# Minibinder variants against an ArsR family transcriptional regulator

The target was an ArsR family transcriptional regulator.

Target sequence: MSNDALKTEVLTRLLHAHPEGLGKEVLDNYRGEKAVAGMLKTLQEAGLIHDGSVAVSNDHQISVHYPIKLSAAGVEAARRAEG

Starting binder: DDPANYRPVSRIFIFDADDNLLFRIDFERKKGSTRRRVTLFDPDDNVLETLDFPNRISRDAVRAMLRRHGLGAYLPSFDAAFASAVQ

Predicted structure:
Amino acid sequence: MSNDALKTEVLTRLLHAHPEGLGKEVLDNYRGEKAVAGMLKTLQEAGLIHDGSVAVSNDHQISVHYPIKLSAAGVEAARRAEG
Amino acid sequence: DDPANYRPVSRIFIFDADDNLLFRIDFERKKGSTRRRVTLFDPDDNVLETLDFPNRISRDAVRAMLRRHGLGAYLPSFDAAFASAVQ
Repeated sequence: MSNDALKTEVLTRLLHAHPEGLGKEVLDNYRGEKAVAGMLKTLQEAGLIHDGSVAVSNDHQISVHYPIKLSAAGVEAARRAEG
Repeated sequence: DDPANYRPVSRIFIFDADDNLLFRIDFERKKGSTRRRVTLFDPDDNVLETLDFPNRISRDAVRAMLRRHGLGAYLPSFDAAFASAVQ
């Protein structure tokens, strides 16, 4: 599955949970928690999520602070991605 | 205490160079309380140990837990992640 497909999946799950966002379940994905955490970091850098956060200090450690919520821009991106 | 009385706050993952999970640490706060719970998991989601704190999480206590479970080699990685995960 491409990064675009993962991005769409993550944004769609967050849209369904909006505005409360997702807790630890945001990381539940058959592609693994690291792949999802990396996608969340990308979305965070683009301004598409807020409240919670993701930090990646190097390739070997990731921390996630809950809940992960869509920003206003994130809601628009998720709607476009959903089709 | 009942697991339903805790809310998840944050989580740390530590991986090896090949993206294999080495261990996970979950940080939780008791609902309506200052109490915090820290749980160390192996890669298969088995609980290795749970620590309970009346207030602030002690970095040294978590470091000692990692040592007890043979994870002392990863203390620098844990230290790097801790500041983001606990605040």

All structures and binding outcomes here were computed predictions, not measurements.

## The first strand and its neighbours

Round 1 combined S10I, A81Q and S84H, and was predicted to leave the binder less able to bind. In the starting design, which was the first reference, binder S10 rested on target H65, A81 on target Q61, and S84 grazed target A55 and S63. The variant could not be placed reliably. Three small side chains had grown, so crowding was plausible. The reference stayed, as it did whenever a variant failed to beat it.

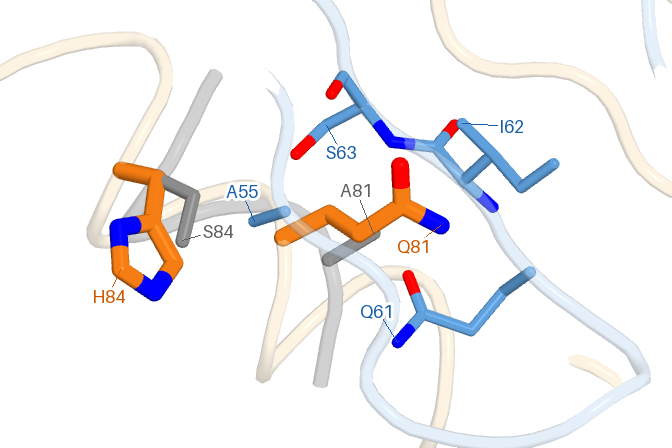
A81Q and S84H overlaid on the reference pose, with old side chains gray, new ones orange, and target A55, Q61, I62 and S63 blue. In every panel, a dashed line is a polar contact in that particular model; the discussion ignores those that don't recur across predictions.

In round 2, R11M, F15N and A81E made predicted binding weaker. Binder R11 had formed a salt bridge with target E33, F15 had lain against target K34, H60 and I62, and A81 against target Q61. No dependable complex emerged, and losing the ion pair, losing the ring or enlarging position 81 could each have contributed.

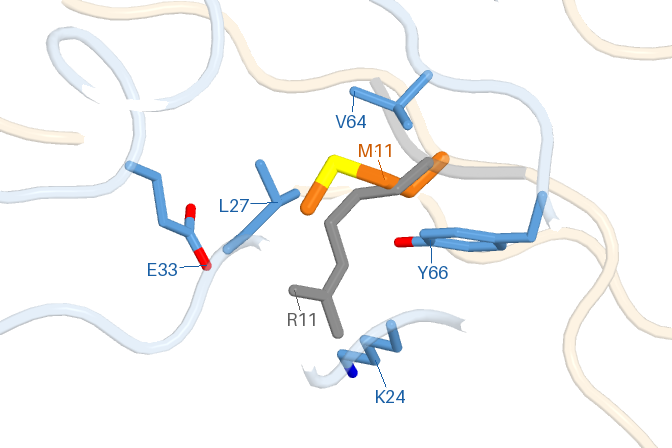
R11M beside target K24, E33, V64 and Y66.

Round 3 tested V9D with S84A, and the computed verdict was inconsequential. Binder position 9 kept its main-chain hydrogen bond to target Y66, which needs no particular side chain. Alanine at 84 brushed target A55 and S63 as lightly as serine had. Neither substitution was kept.

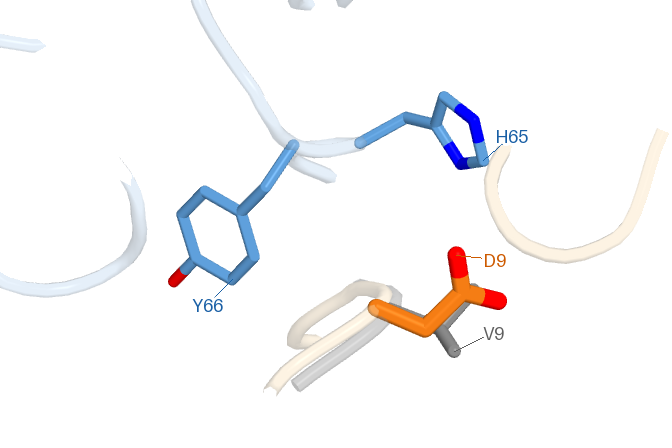
V9D beside target H65 and Y66.

Round 4, P8L with F23V, was predicted to leave the binder far better able to bind. Binder P8 had touched target Y66, while the longer leucine reached target K24 as well. Leucine also suits a strand better than proline does. Binder position 23 had no lasting target contact before or after, though an indirect effect remained possible. Binder Y74 and S77 gained hydrogen bonds to target Q61 and N58 respectively, while F13 lost its packing against target I62. This variant became the reference.

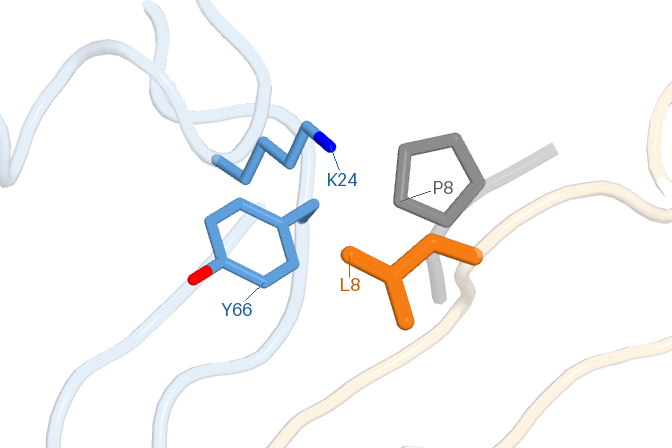
P8L beside target K24 and Y66.

## The central phenylalanines and the second helix

In round 5, F13K and S77E weakened modelled binding. Binder F13 had covered target L27 and E33. Lysine formed a salt bridge with that glutamate but gave up the leucine. Binder S77 had hydrogen-bonded to target N58, whereas E77 put a negative charge near target D59. Lost nonpolar contact and charge repulsion were both plausible costs.

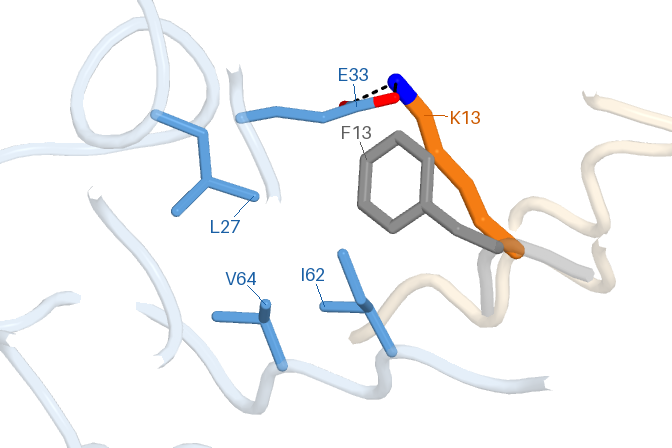
F13K among target L27, E33, I62 and V64.

Round 6 tried I12A, F15A and S84N, and the prediction was strongly detrimental. Binder I12 had leaned on target S63, and F15 on target K34, H60 and I62, while S84 made only glancing contacts. The variant had no trustworthy pose, but trimming two large hydrophobic side chains to methyl groups probably removed much of the strand's packing.

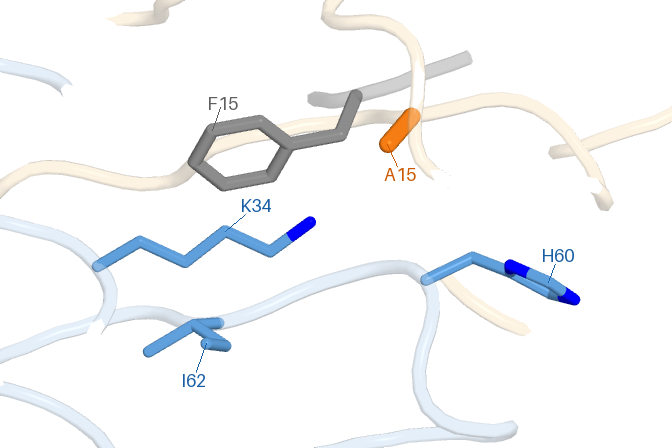
F15A beside target K34, H60 and I62.

Round 7, with F13M, A17K and F78L, was expected to leave the binder less able to bind. M13 touched target E33 and I62 but lost target L27, suggesting that a flexible hydrophobic chain did not fully replace the ring. Binder K17 only skimmed target H60, as alanine had, and position 78 exchanged a backbone hydrogen bond to target Q61 for packing. Binder R11 also shifted from target K24 and Y66 to a salt bridge with target E33.

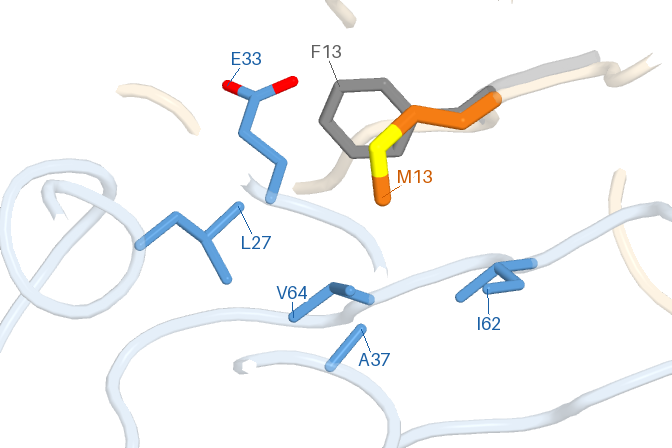
F13M among target L27, E33, I62 and V64.

In round 8, S10Y and Y74R made computed binding weaker. Y10 kept serine's contact with target H65, spread onto target S63 and V64, and hydrogen-bonded to that S63. Binder position 74 moved its hydrogen bond from target Q61 to the backbone of target D59. Binder I14 lost target Q61, and binder S77 switched from target N58 to D59. That rearrangement may have outweighed the added contacts.

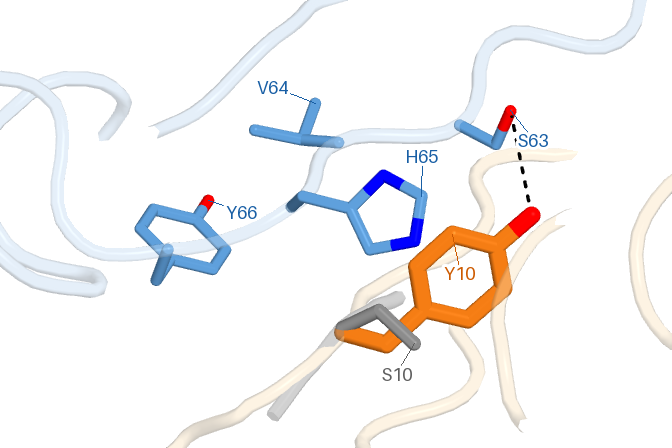
S10Y beside target S63, V64, H65 and Y66.

Round 9 brought I12M, F13E and A80V, with a strongly detrimental predicted result. Binder I12 had contacted target S63, F13 had covered target L27 and E33, and A80 had scarcely reached target S57. No convincing pose was found. A carboxylate between the target's leucine and glutamate seemed the likeliest problem, though it was not tested alone.

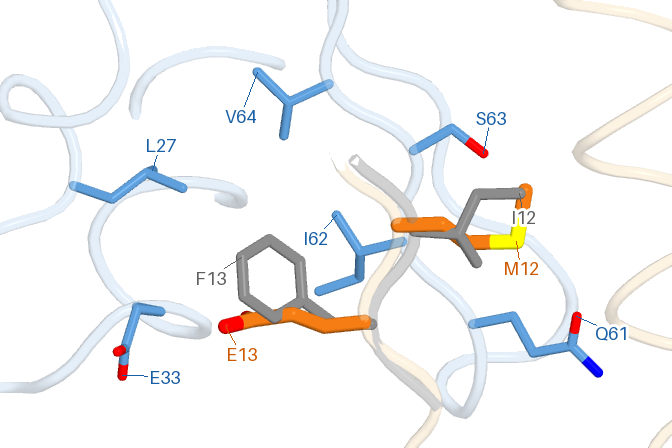
F13E and I12M overlaid on the reference pose, near target L27, E33, I62 and S63.

## Polar positions around the paired strands

Round 10, V9E with D19N, was predicted to reduce the binder's ability to bind. E9 preserved the main-chain bond to target Y66. In the binder's loop, N19 still lay against target K34, but a hydrogen bond replaced aspartate's salt bridge, suggesting that the charge mattered. Binder S10 also lost touch with target H65.

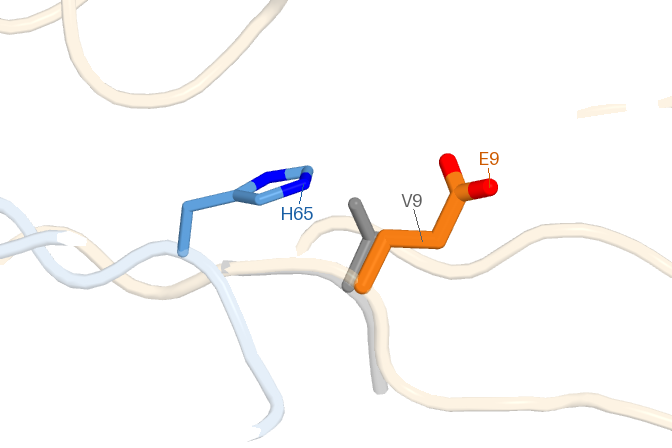
V9E beside target H65.

In round 11, R11A and F13R made predicted binding weaker. A11 kept the backbone bond to target V64 and the contact with target Y66, shedding both packing and charge repulsion at target K24. R13 formed a salt bridge with target E33 but lost the ring's packing on target L27 and E33. As in round 5, an ion pair appeared to be a poor exchange for the ring.

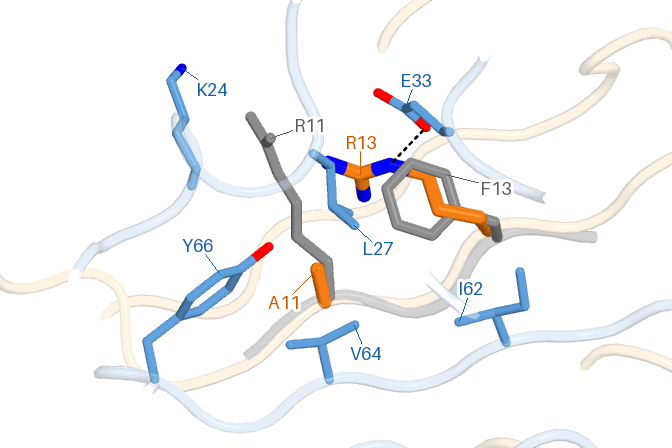
F13R and R11A near target K24, L27, E33 and Y66.

Round 12 paired S10I with S77H, and the computed verdict was strongly detrimental. The two binder serines had contacted target H65 and N58 respectively, and the variant could not be positioned with confidence. The same had happened with S10I in round 1, casting suspicion on a branched side chain there, although histidine might also have crowded the helix contact.

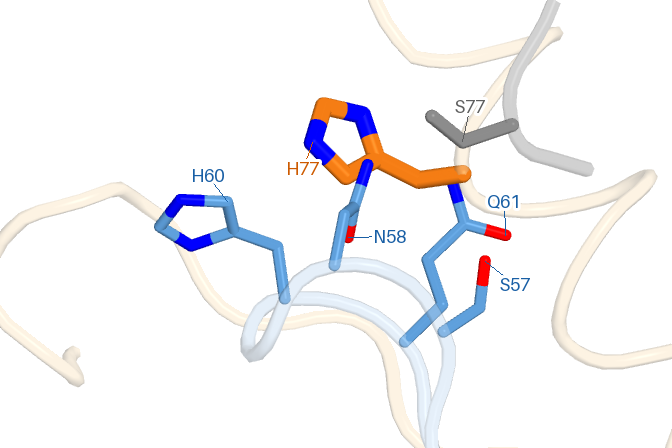
S77H overlaid on the reference pose, near target S57, N58, H60 and Q61.

Round 13, with S10F, Y74N and Q87F, was expected to leave the binder less able to bind. F10 spread across target S63, V64 and H65, N74 retained the backbone bond to target Q61, and F87 lost glutamine's faint contacts with target S53 and H65. Binder R11 came away from target K24 and Y66. As in round 8, a ring at position 10 added local contacts while others disappeared.

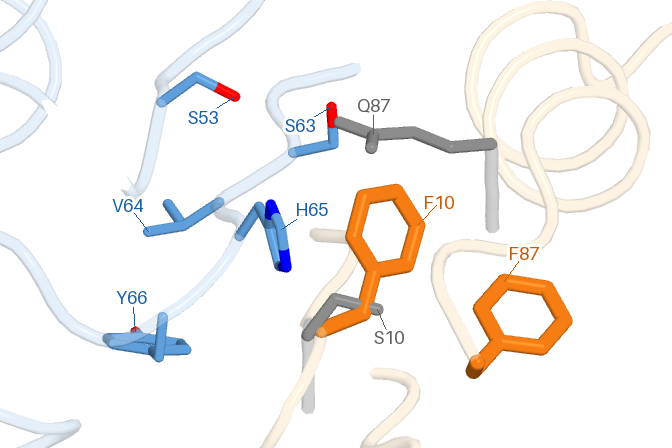
S10F and Q87F near target S53, S63, V64 and H65.

In round 14, F13R and S77E made modelled binding much weaker. The substitutions removed the ring over target L27 and E33 and the serine bonded to target N58. No reliable complex remained to inspect, but the drawbacks suggested by rounds 5 and 11 may have compounded.

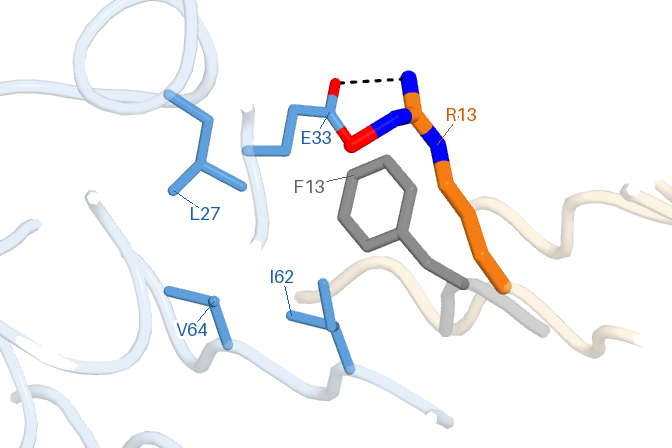
F13R among target L27, E33, I62 and V64.

## The second strand and nearby charges

Round 15 tested V9D, D26A and S84A, and the prediction was strongly beneficial. D9 kept the main-chain bond to target Y66, and A84 gained a backbone hydrogen bond to target H65. Binder position 26 had no persistent target contact either way. Elsewhere, binder R24 formed a salt bridge with target E33, F13 reached target V64, and R11 hydrogen-bonded to target Y66 and lost its repulsion with target K24.

V9D and S84A had been neutral together in round 3, which pointed toward D26A, although the reference had changed since. Removing that aspartate may have freed nearby binder arginines to turn toward the target. All three substitutions entered the reference.

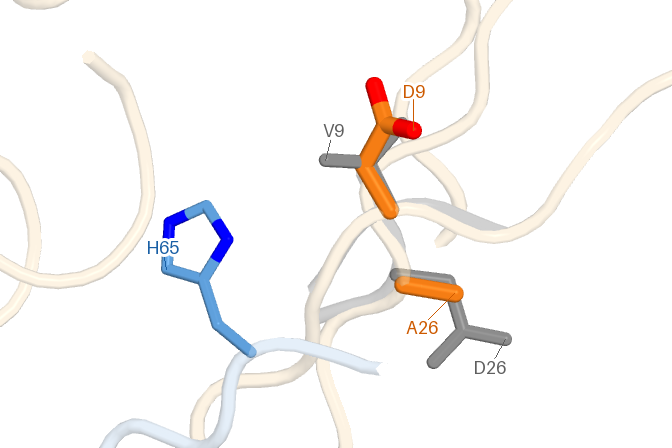
V9D and D26A, shown with target H65.

Round 16, R11D with Y74K, was predicted to leave the binder better able to bind. D11 kept the bonds to target V64 and Y66. It no longer rested on target K24, though a negative charge plausibly suited that neighbourhood. K74 retained the backbone bond to target Q61 and engaged target D59 through packing, a salt bridge and a hydrogen bond to its backbone. Binder R24 left target E33 for an electrostatically awkward contact with target K24. The two substitutions shared the credit, and the variant became the reference.

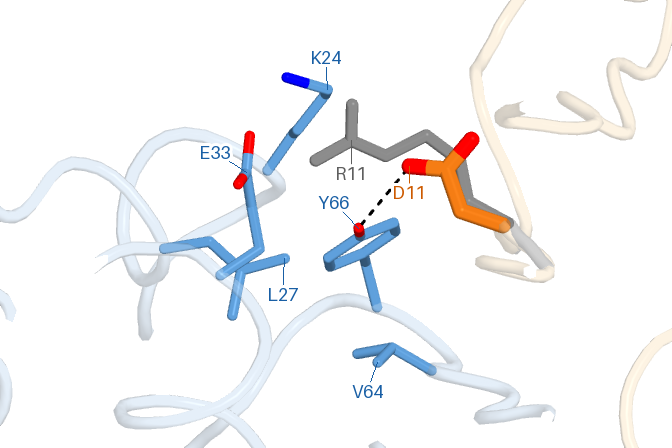
R11D beside target K24, E33, V64 and Y66.

In round 17, F13K, R24E and S77N made computed binding much weaker. Binder E24 turned repulsion with target K24 into a salt bridge. K13 paired with target E33 and still touched target L27, but lost its packing on target V64 and brought positive charge near target K24. N77 lost serine's contact with target N58, and binder K74 stopped packing against target D59. The new ion pairs apparently could not cover those losses.

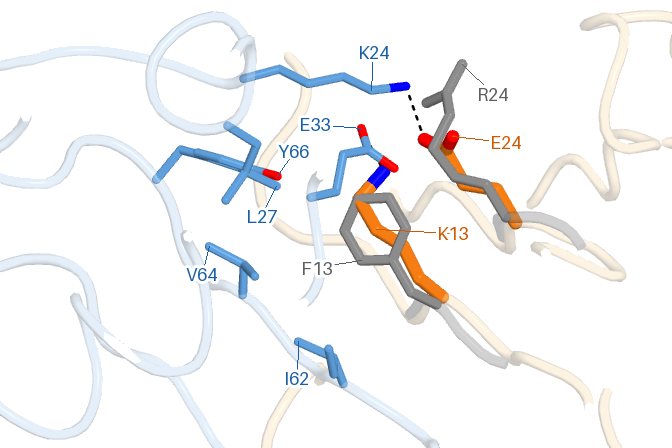
F13K and R24E near target K24, L27, E33 and V64.

## The whole interface

The best design was the round 16 reference, predicted to bind far better than the start. It carried P8L, V9D, R11D, F23V, D26A, Y74K and S84A.

Final binder: DDPANYRLDSDIFIFDADDNLLVRIAFERKKGSTRRRVTLFDPDDNVLETLDFPNRISRDAVRAMLRRHGLGAKLPSFDAAFAAAVQ

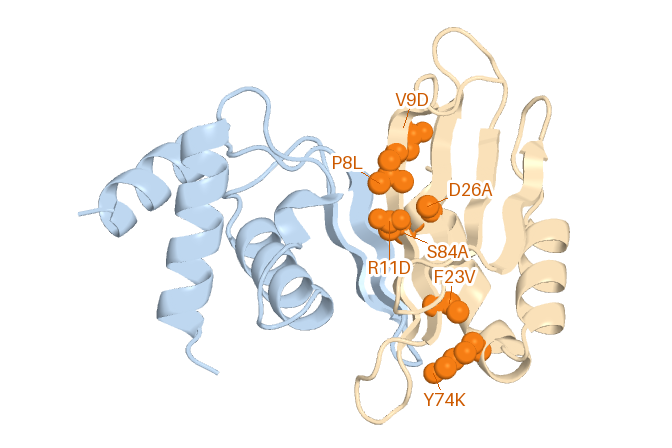
The final complex, with the target pale blue, the binder pale orange, and side chains that differ from the start as orange spheres.

The predictions favored a binder strand pairing through its backbone at positions 9, 11, 13 and 15 with target Y66, V64, I62 and H60. Along it, they favored leucine at 8 against target K24 and Y66, a small serine at 10, and phenylalanines at 13 and 15, the first over target L27, E33 and V64 and the second against target K34, H60 and I62. Aspartate was accommodated at 9 and 11. Around the strand, they favored an acid at 19 for target K34, lysine at 74 for target D59, small helix residues at 77, 81 and 84, and probably an uncharged residue at 26.

Since substitutions always came in groups, these preferences remained inferences. The predictions went against every variant that replaced binder F13 or F15, enlarged position 10, 77 or 81, or neutralized D19. Above all, they argued against trading the ring at 13 for a charge, even one that formed a salt bridge.